Student: How does a small helical binder cover a site where greasy side chains lie among charged and polar groups that are costly to strip of water? That is the problem on the GrdX protein from Oceanospirillales.

The target sequence is: MNRNILIITNNPMVEAKLAAYNQQFCDNYEQVLLTVRDKIHGGAKLVTHPLSGSVKPGETPYRSVAIDDIEDDLDMQSLSMIESAIDRLYTMTRHGCRQYSQTVMDDFQLIDYNLLLTGLESVMSSKSCKA

The starting minibinder, 68 residues long, is: QSEEEIRLARALQLVEILVQMLRNQGYSESEIREKAEAFEAKIEYAWENGVDTAKEYLELMKEFIEAQ

The two are predicted to dock like this:
Amino acid sequence: MNRNILIITNNPMVEAKLAAYNQQFCDNYEQVLLTVRDKIHGGAKLVTHPLSGSVKPGETPYRSVAIDDIEDDLDMQSLSMIESAIDRLYTMTRHGCRQYSQTVMDDFQLIDYNLLLTGLESVMSSKSCKA
Amino acid sequence: QSEEEIRLARALQLVEILVQMLRNQGYSESEIREKAEAFEAKIEYAWENGVDTAKEYLELMKEFIEAQ
């Protein structure tokens, strides 16, 4: 059972396939991460990891992050993780928007969607719901 | 934007998915590293044999995890 999950994404596939969740759709990768950071400063907590250490942000145009959209005290772990993801993005300054065919863009959408699902798996098996 | 660059980008994303799935199942970080290396070899073999879509690679990943 979801507590207060909000999905922040620029991925049209996530928008379409996970419509049952509350979502905030962003124009691009950078806006996804900055929006997540704003939410964390407002007291939200990360549910999924905003970036692995081995993936170059500029090589994929899509990112999806799930948060628990609450107004609790600032979660320092979430803040550290999102700041690291933003730092990785800005370190990769040559990649704004690579031009890919629609077939390749669709593949990256599918990959991002599956990454989001794996991150949500632990929440769906959790006993932390208020019911 | 060469075919190899796209393939490399997809491979890195696929490994990231695998790593998260293994972590969710409770594997240690050393076990995850070992299994990720084995999966990378499987991706490379599949690419050499004409597998080229994310859907196909995700199916290979599912099979790989079920065998673990």

Tutor: The site combines a target helix, bearing D107, F108, I111, L115 and T118, with neighboring loops. The binder meets it mainly through helices 1 and 3. Every structure and outcome here is computed, and none has been confirmed by experiment. Each mutant is built on, and compared with, the best design so far, the baseline.

Student: Binder E16, in helix 1, forms a salt bridge with target R63 and touches L115. Would E16→R lose grip?

Tutor: Yes, its predicted grip loosens, and no reliable pose emerges. Reversing the charge probably turns attraction to target R63 into repulsion.

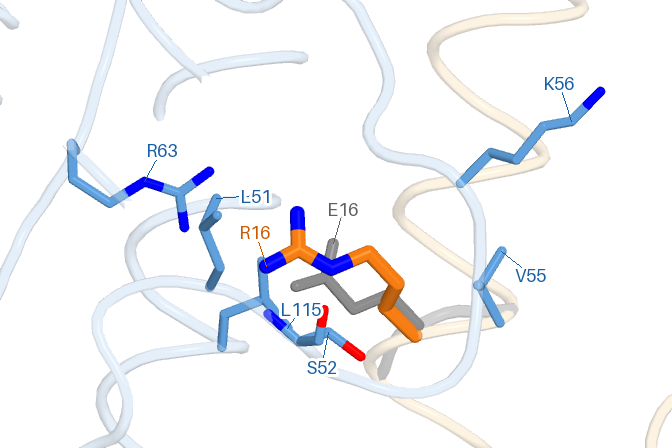
E16→R near target S52, R63 and L115, with the old side chain gray, the new one orange and target residues blue. In every panel, a dashed line is a polar contact in that particular model; only those that persist from model to model count as bonds in the text.

Student: Q13, also in helix 1, rests against target T60 and I111. Any binding penalty from Q13→F?

Tutor: Yes, a predicted penalty. The ring adds target F108, but binder Q1 loses its contacts with target Q99 and Y100. A rigid ring may fit only by shifting the binder.

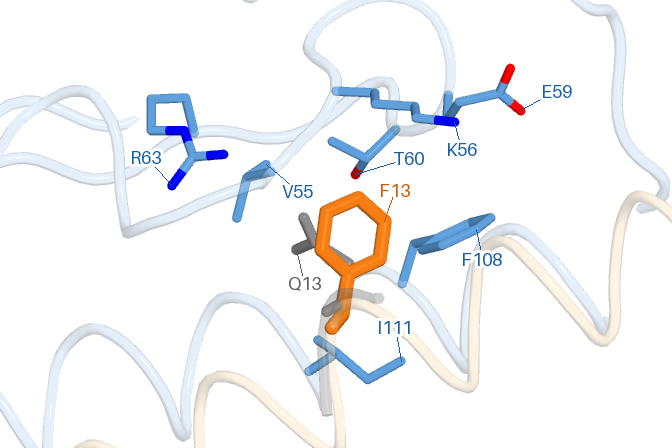
Q13→F beside target T60, F108 and I111.

Student: Helix 1's I6 touches target Y100 and V104, while binder Q13 still meets target T60 and I111. Does I6→V with Q13→M disrupt association?

Tutor: No, modelled association is promoted, and both changes enter the baseline. V6 keeps the same partners, M13 adds target V55 and F108, and binder L12 now meets target S54. Flexible methionine plausibly fills this hydrophobic space more comfortably than phenylalanine, though neither change is tested alone.

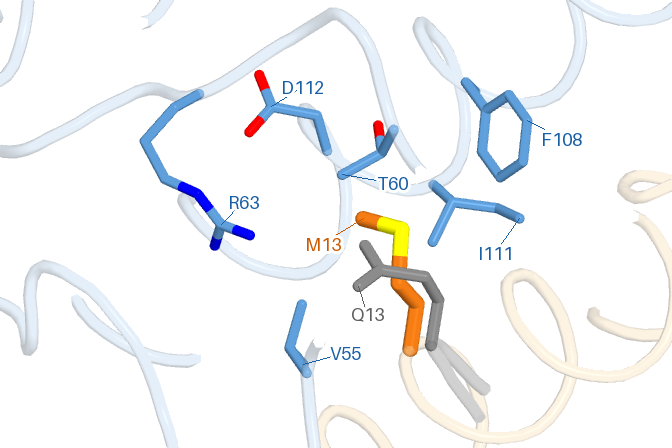
Q13→M among target V55, T60, F108 and I111.

Student: Binder E16 now hydrogen-bonds to target S52 and S54, and L58, in helix 3, lies against target L110 and N114. How does E16→P with L58→F alter binding?

Tutor: It severely erodes predicted binding, leaving no dependable pose. Proline likely distorts the helix and cannot make those hydrogen bonds, but the bulkier phenylalanine could contribute too.

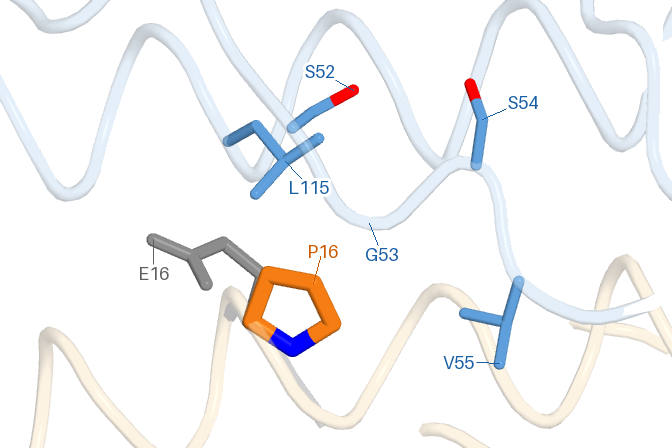
E16→P near target S52, S54 and L115.

Student: I17, in helix 1, nestles against target I111, N114 and L115, while the binder's loop residue T53 grazes target D107. Is I17→L with T53→Y predicted to be an improvement?

Tutor: No, a large step backward, with the binder's placement uncertain. Leucine's different branching may spoil a close fit, or tyrosine may crowd the loop; this pair cannot separate the two.

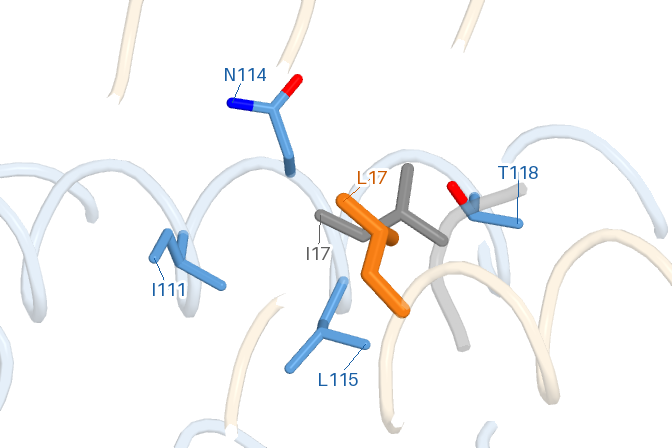
I17→L beside target I111, N114 and L115.

Student: A9, in helix 1, touches target E59 and F108, and K55, in helix 3, just brushes target L110. How does A9→G with K55→D rank?

Tutor: Far below the baseline in computed binding, with no trustworthy pose. Glycine removes a packing methyl group and tends to weaken helices, while aspartate brings negative charge toward target D107. Either might be responsible.

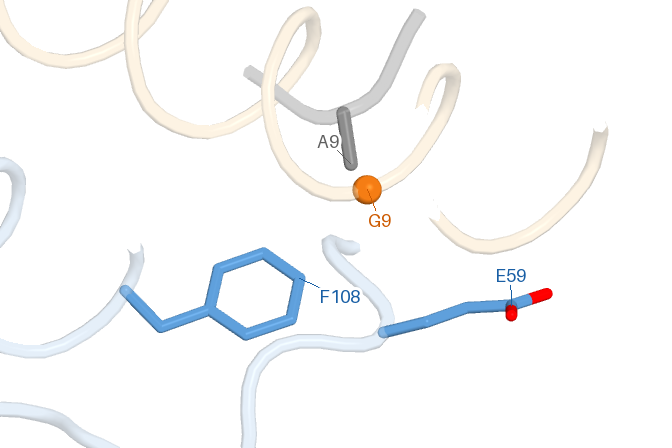
A9→G next to target E59 and F108.

Student: Q20, further along helix 1, leans on target T118. Would Q20→N lose grip?

Tutor: No, its predicted grip tightens greatly, and it becomes the baseline. N20 still touches target T118 and now hydrogen-bonds to it. Elsewhere, binder V6 gains target F108, and binder Q1 loses a hydrogen bond. The same amide on a side chain one carbon shorter seems better placed for the threonine, with less flexibility to give up.

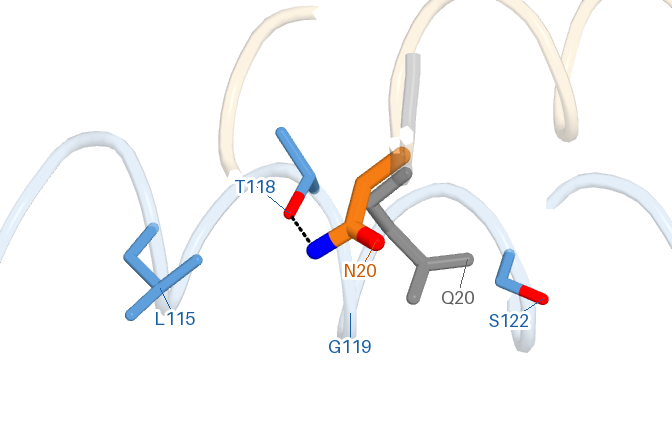
Q20→N near target L115, T118 and S122.

Student: S2, at the start of helix 1, hardly reaches target R98, and binder L58 contacts target L110 and N114. Any penalty from S2→A with L58→M?

Tutor: None is predicted, and no bonus either, so the baseline stays. A2 has no lasting contact, and M58 keeps leucine's partners, suggesting that another hydrophobic chain of similar size can serve.

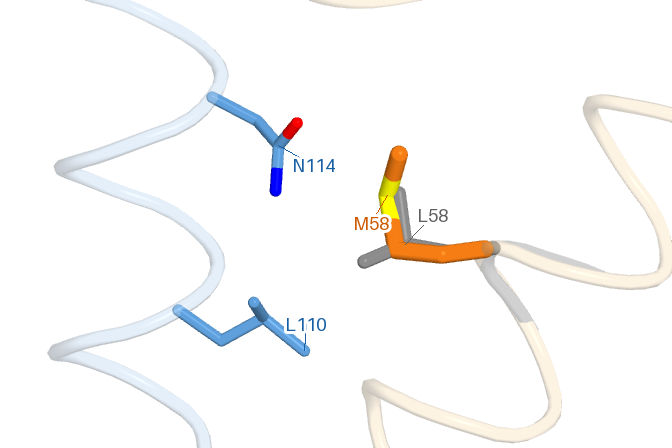
L58→M against target L110 and N114.

Student: Binder A9 meets target E59 and F108, whereas Y45, in helix 2, has no regular target partner. Does A9→L with Y45→K disrupt association?

Tutor: No, predicted association is promoted, and both changes carry forward. L9 keeps alanine's partners and reaches target V55, although binder V6 gives up target F108. K45 remains off the interface. Fuller hydrophobic packing by leucine is the likelier explanation, but its effect is not isolated.

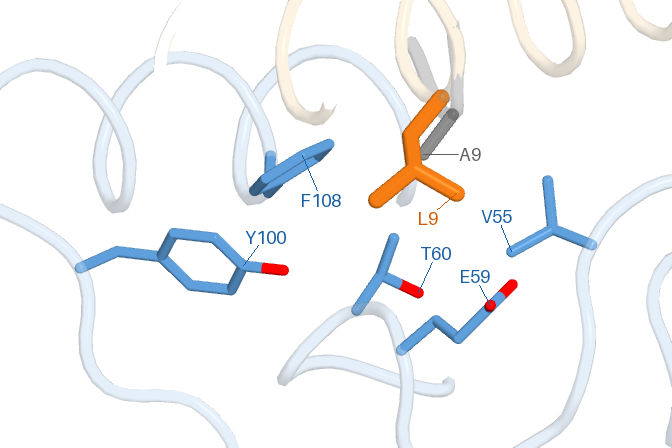
A9→L among target V55, E59 and F108.

Student: A54, in helix 3, sits against target D107 and I111, and its backbone hydrogen-bonds to that aspartate. What does A54→R do to binding?

Tutor: It sharply erodes computed binding, and no convincing pose remains. Arginine might seem a natural partner for aspartate, but where the backbone approaches so closely there is probably no room for it.

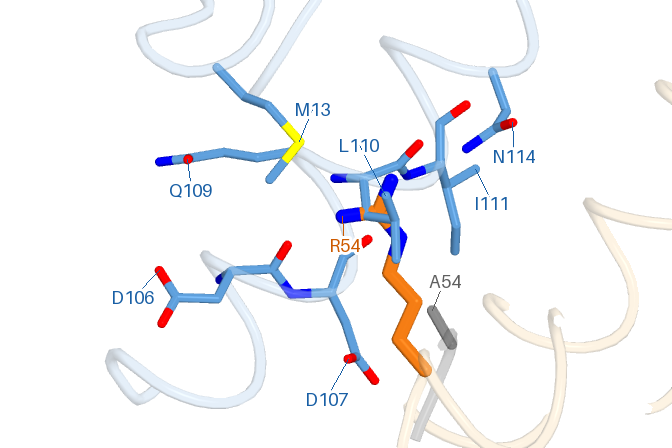
A54→R laid onto the earlier design's pose, near target D107, L110 and I111.

Student: R10, in helix 1, makes a salt bridge with target D107 and touches I111. Is R10→V expected to improve on the baseline?

Tutor: No, it is a step backward. V10 still touches target I111, but the salt bridge disappears and binder L9 loses target V55. Hydrophobic contact apparently cannot replace the charge pair.

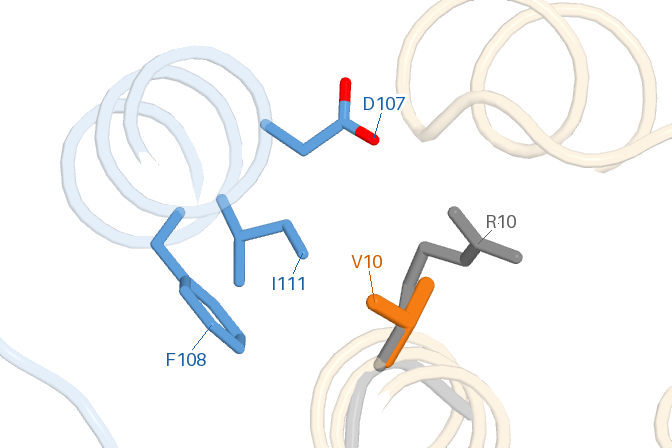
R10→V beside target D107, F108 and I111.

Student: Neither E34 in helix 2 nor K62 in helix 3 consistently contacts the target. Where does E34→R with K62→D rank?

Tutor: About level with the baseline in predicted binding, so it is not adopted. Neither new residue engages the target, which probably explains why these charge reversals matter little.

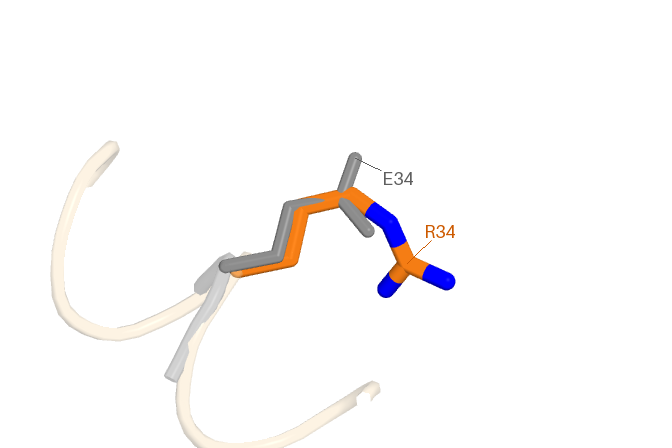
E34→R, with no target residue close enough to draw.

Student: L12, in helix 1, touches target V55, while E37, in helix 2, has no steady partner on the target. Would L12→E with E37→K lose grip?

Tutor: No, its modelled grip stays about the same, and the baseline stands. E12 only skims target S54, and K37 stays out of contact. Binder L9 loses target V55, and binder E16 loses a hydrogen bond to the backbone of target G53. The contacts don't explain why these losses are tolerated.

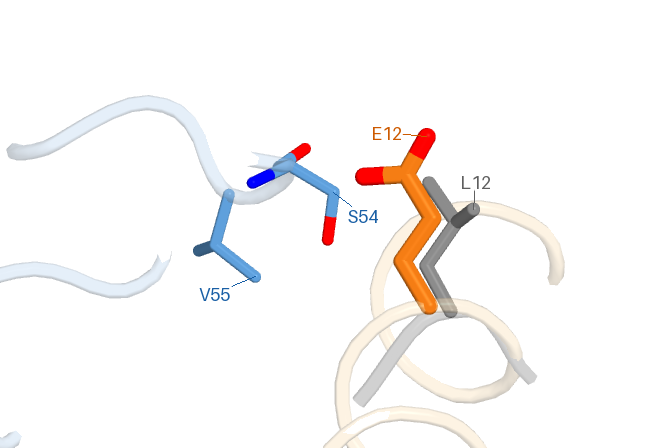
L12→E near target S54 and V55.

Student: Take binder L12 again, resting on target V55. Any penalty from L12→M?

Tutor: No predicted penalty, nor a bonus, so leucine stays. M12 touches target S54 and V55, and its backbone hydrogen-bonds to the serine. Since gaining and losing contacts both matter little, this position may be peripheral.

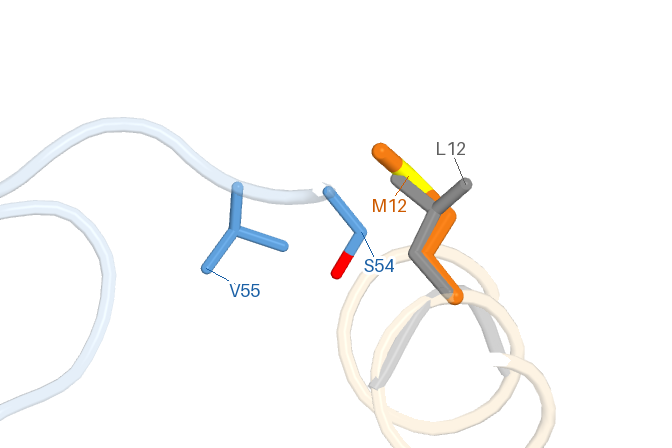
L12→M beside target S54 and V55.

Student: The binder's loop residue T53 makes only glancing contact with target D107. Does T53→Y alone disrupt association?

Tutor: Yes, predicted association is disrupted. Y53 reaches target T103, and binder R10 adds target F108, so the contacts don't account for the loss. The larger drop alongside I17→L hints that leucine also hurts, though the baselines differ.

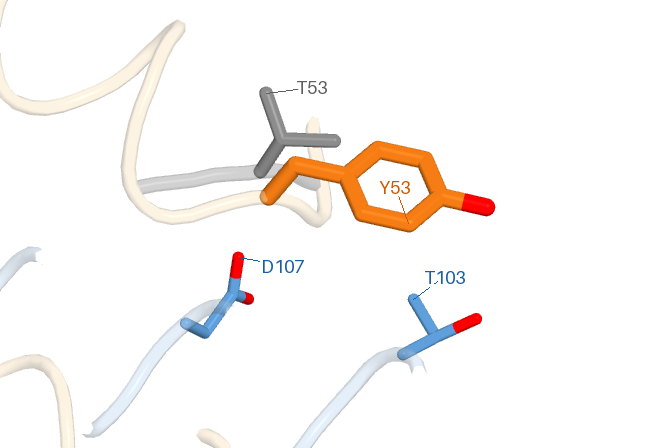
T53→Y near target T103 and D107.

Student: Binder R10 pairs with target D107 and touches I111, and binder L58 covers target L110 and N114. How does R10→W with L58→N affect binding?

Tutor: It heavily erodes expected binding, and the pose is unresolved. Tryptophan cannot form the salt bridge, and asparagine is a poor partner for target L110, so both changes may contribute.

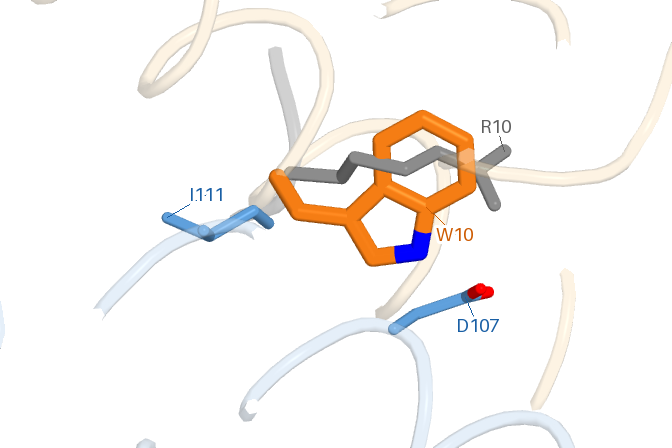
R10→W next to target D107 and I111.

Student: E37 in helix 2 and L60 in helix 3 both lack persistent target contacts. Is E37→K with L60→H predicted to be an improvement?

Tutor: No, a step backward. Neither new residue engages the target, yet binder L12 loses target V55, while binder R10 gains packing against target D107 and F108. The effect looks indirect. Because E37→K also appears in a neutral mutant, histidine may be disturbing the binder's own fold, but that is uncertain.

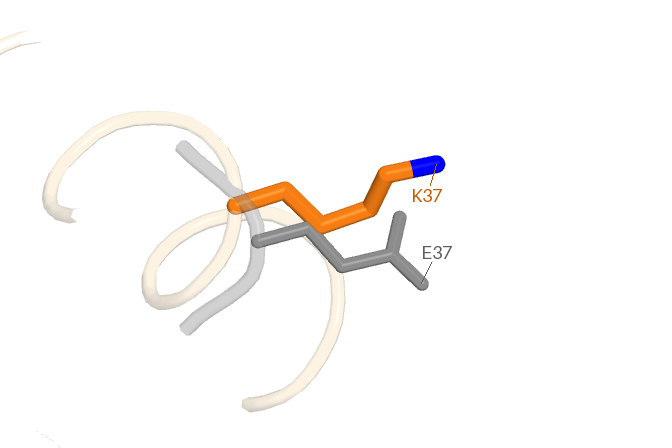
E37→K, with no target residue near enough to show.

Student: Which design comes out best overall?

Tutor: The one carrying I6→V, A9→L, Q13→M, Q20→N and Y45→K. Its predicted binding is far better than the starting design's, and its interface is modelled with confidence.

Its sequence is: QSEEEVRLLRALMLVEILVNMLRNQGYSESEIREKAEAFEAKIEKAWENGVDTAKEYLELMKEFIEAQ

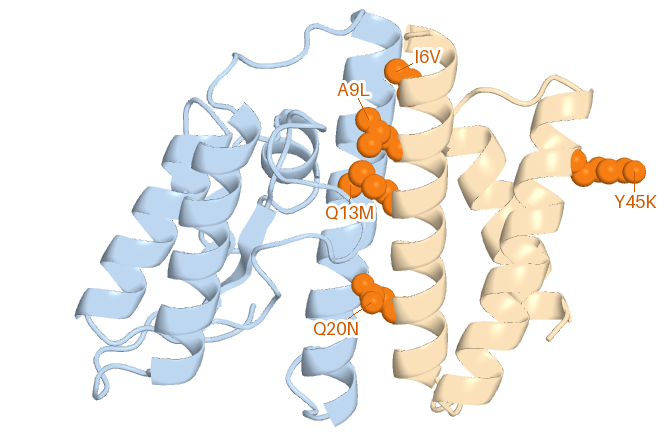
The whole final complex, with the target pale blue, the binder pale orange and side chains that differ from the start as orange spheres.

Student: So what does this target want from a binder?

Tutor: The predictions favor a helix with a hydrophobic, nonaromatic face. Binder L9, M13 and I17 cover the patch formed by target V55, F108, I111 and L115, while binder V6 meets target Y100 and V104. From helix 3, they favor a small residue at 54, whose backbone can reach target D107, and leucine or methionine at 58 against target L110.

Around that core, they favor polar groups of matching charge and length. Binder R10 pairs with target D107, and binder E5 with target R98. Binder E16 hydrogen-bonds to the target loop at S52 and G53, and binder N20 and N24 to target T118.

On the binder, the predictions argue against phenylalanine at 13, arginine at 16 or 54, tyrosine at 53, and losing the arginine at 10. Paired changes also counsel caution with glycine or proline in helix 1, and with replacing I17 or L60. Position 12 appears tolerant, as do the charges at 34 and 62.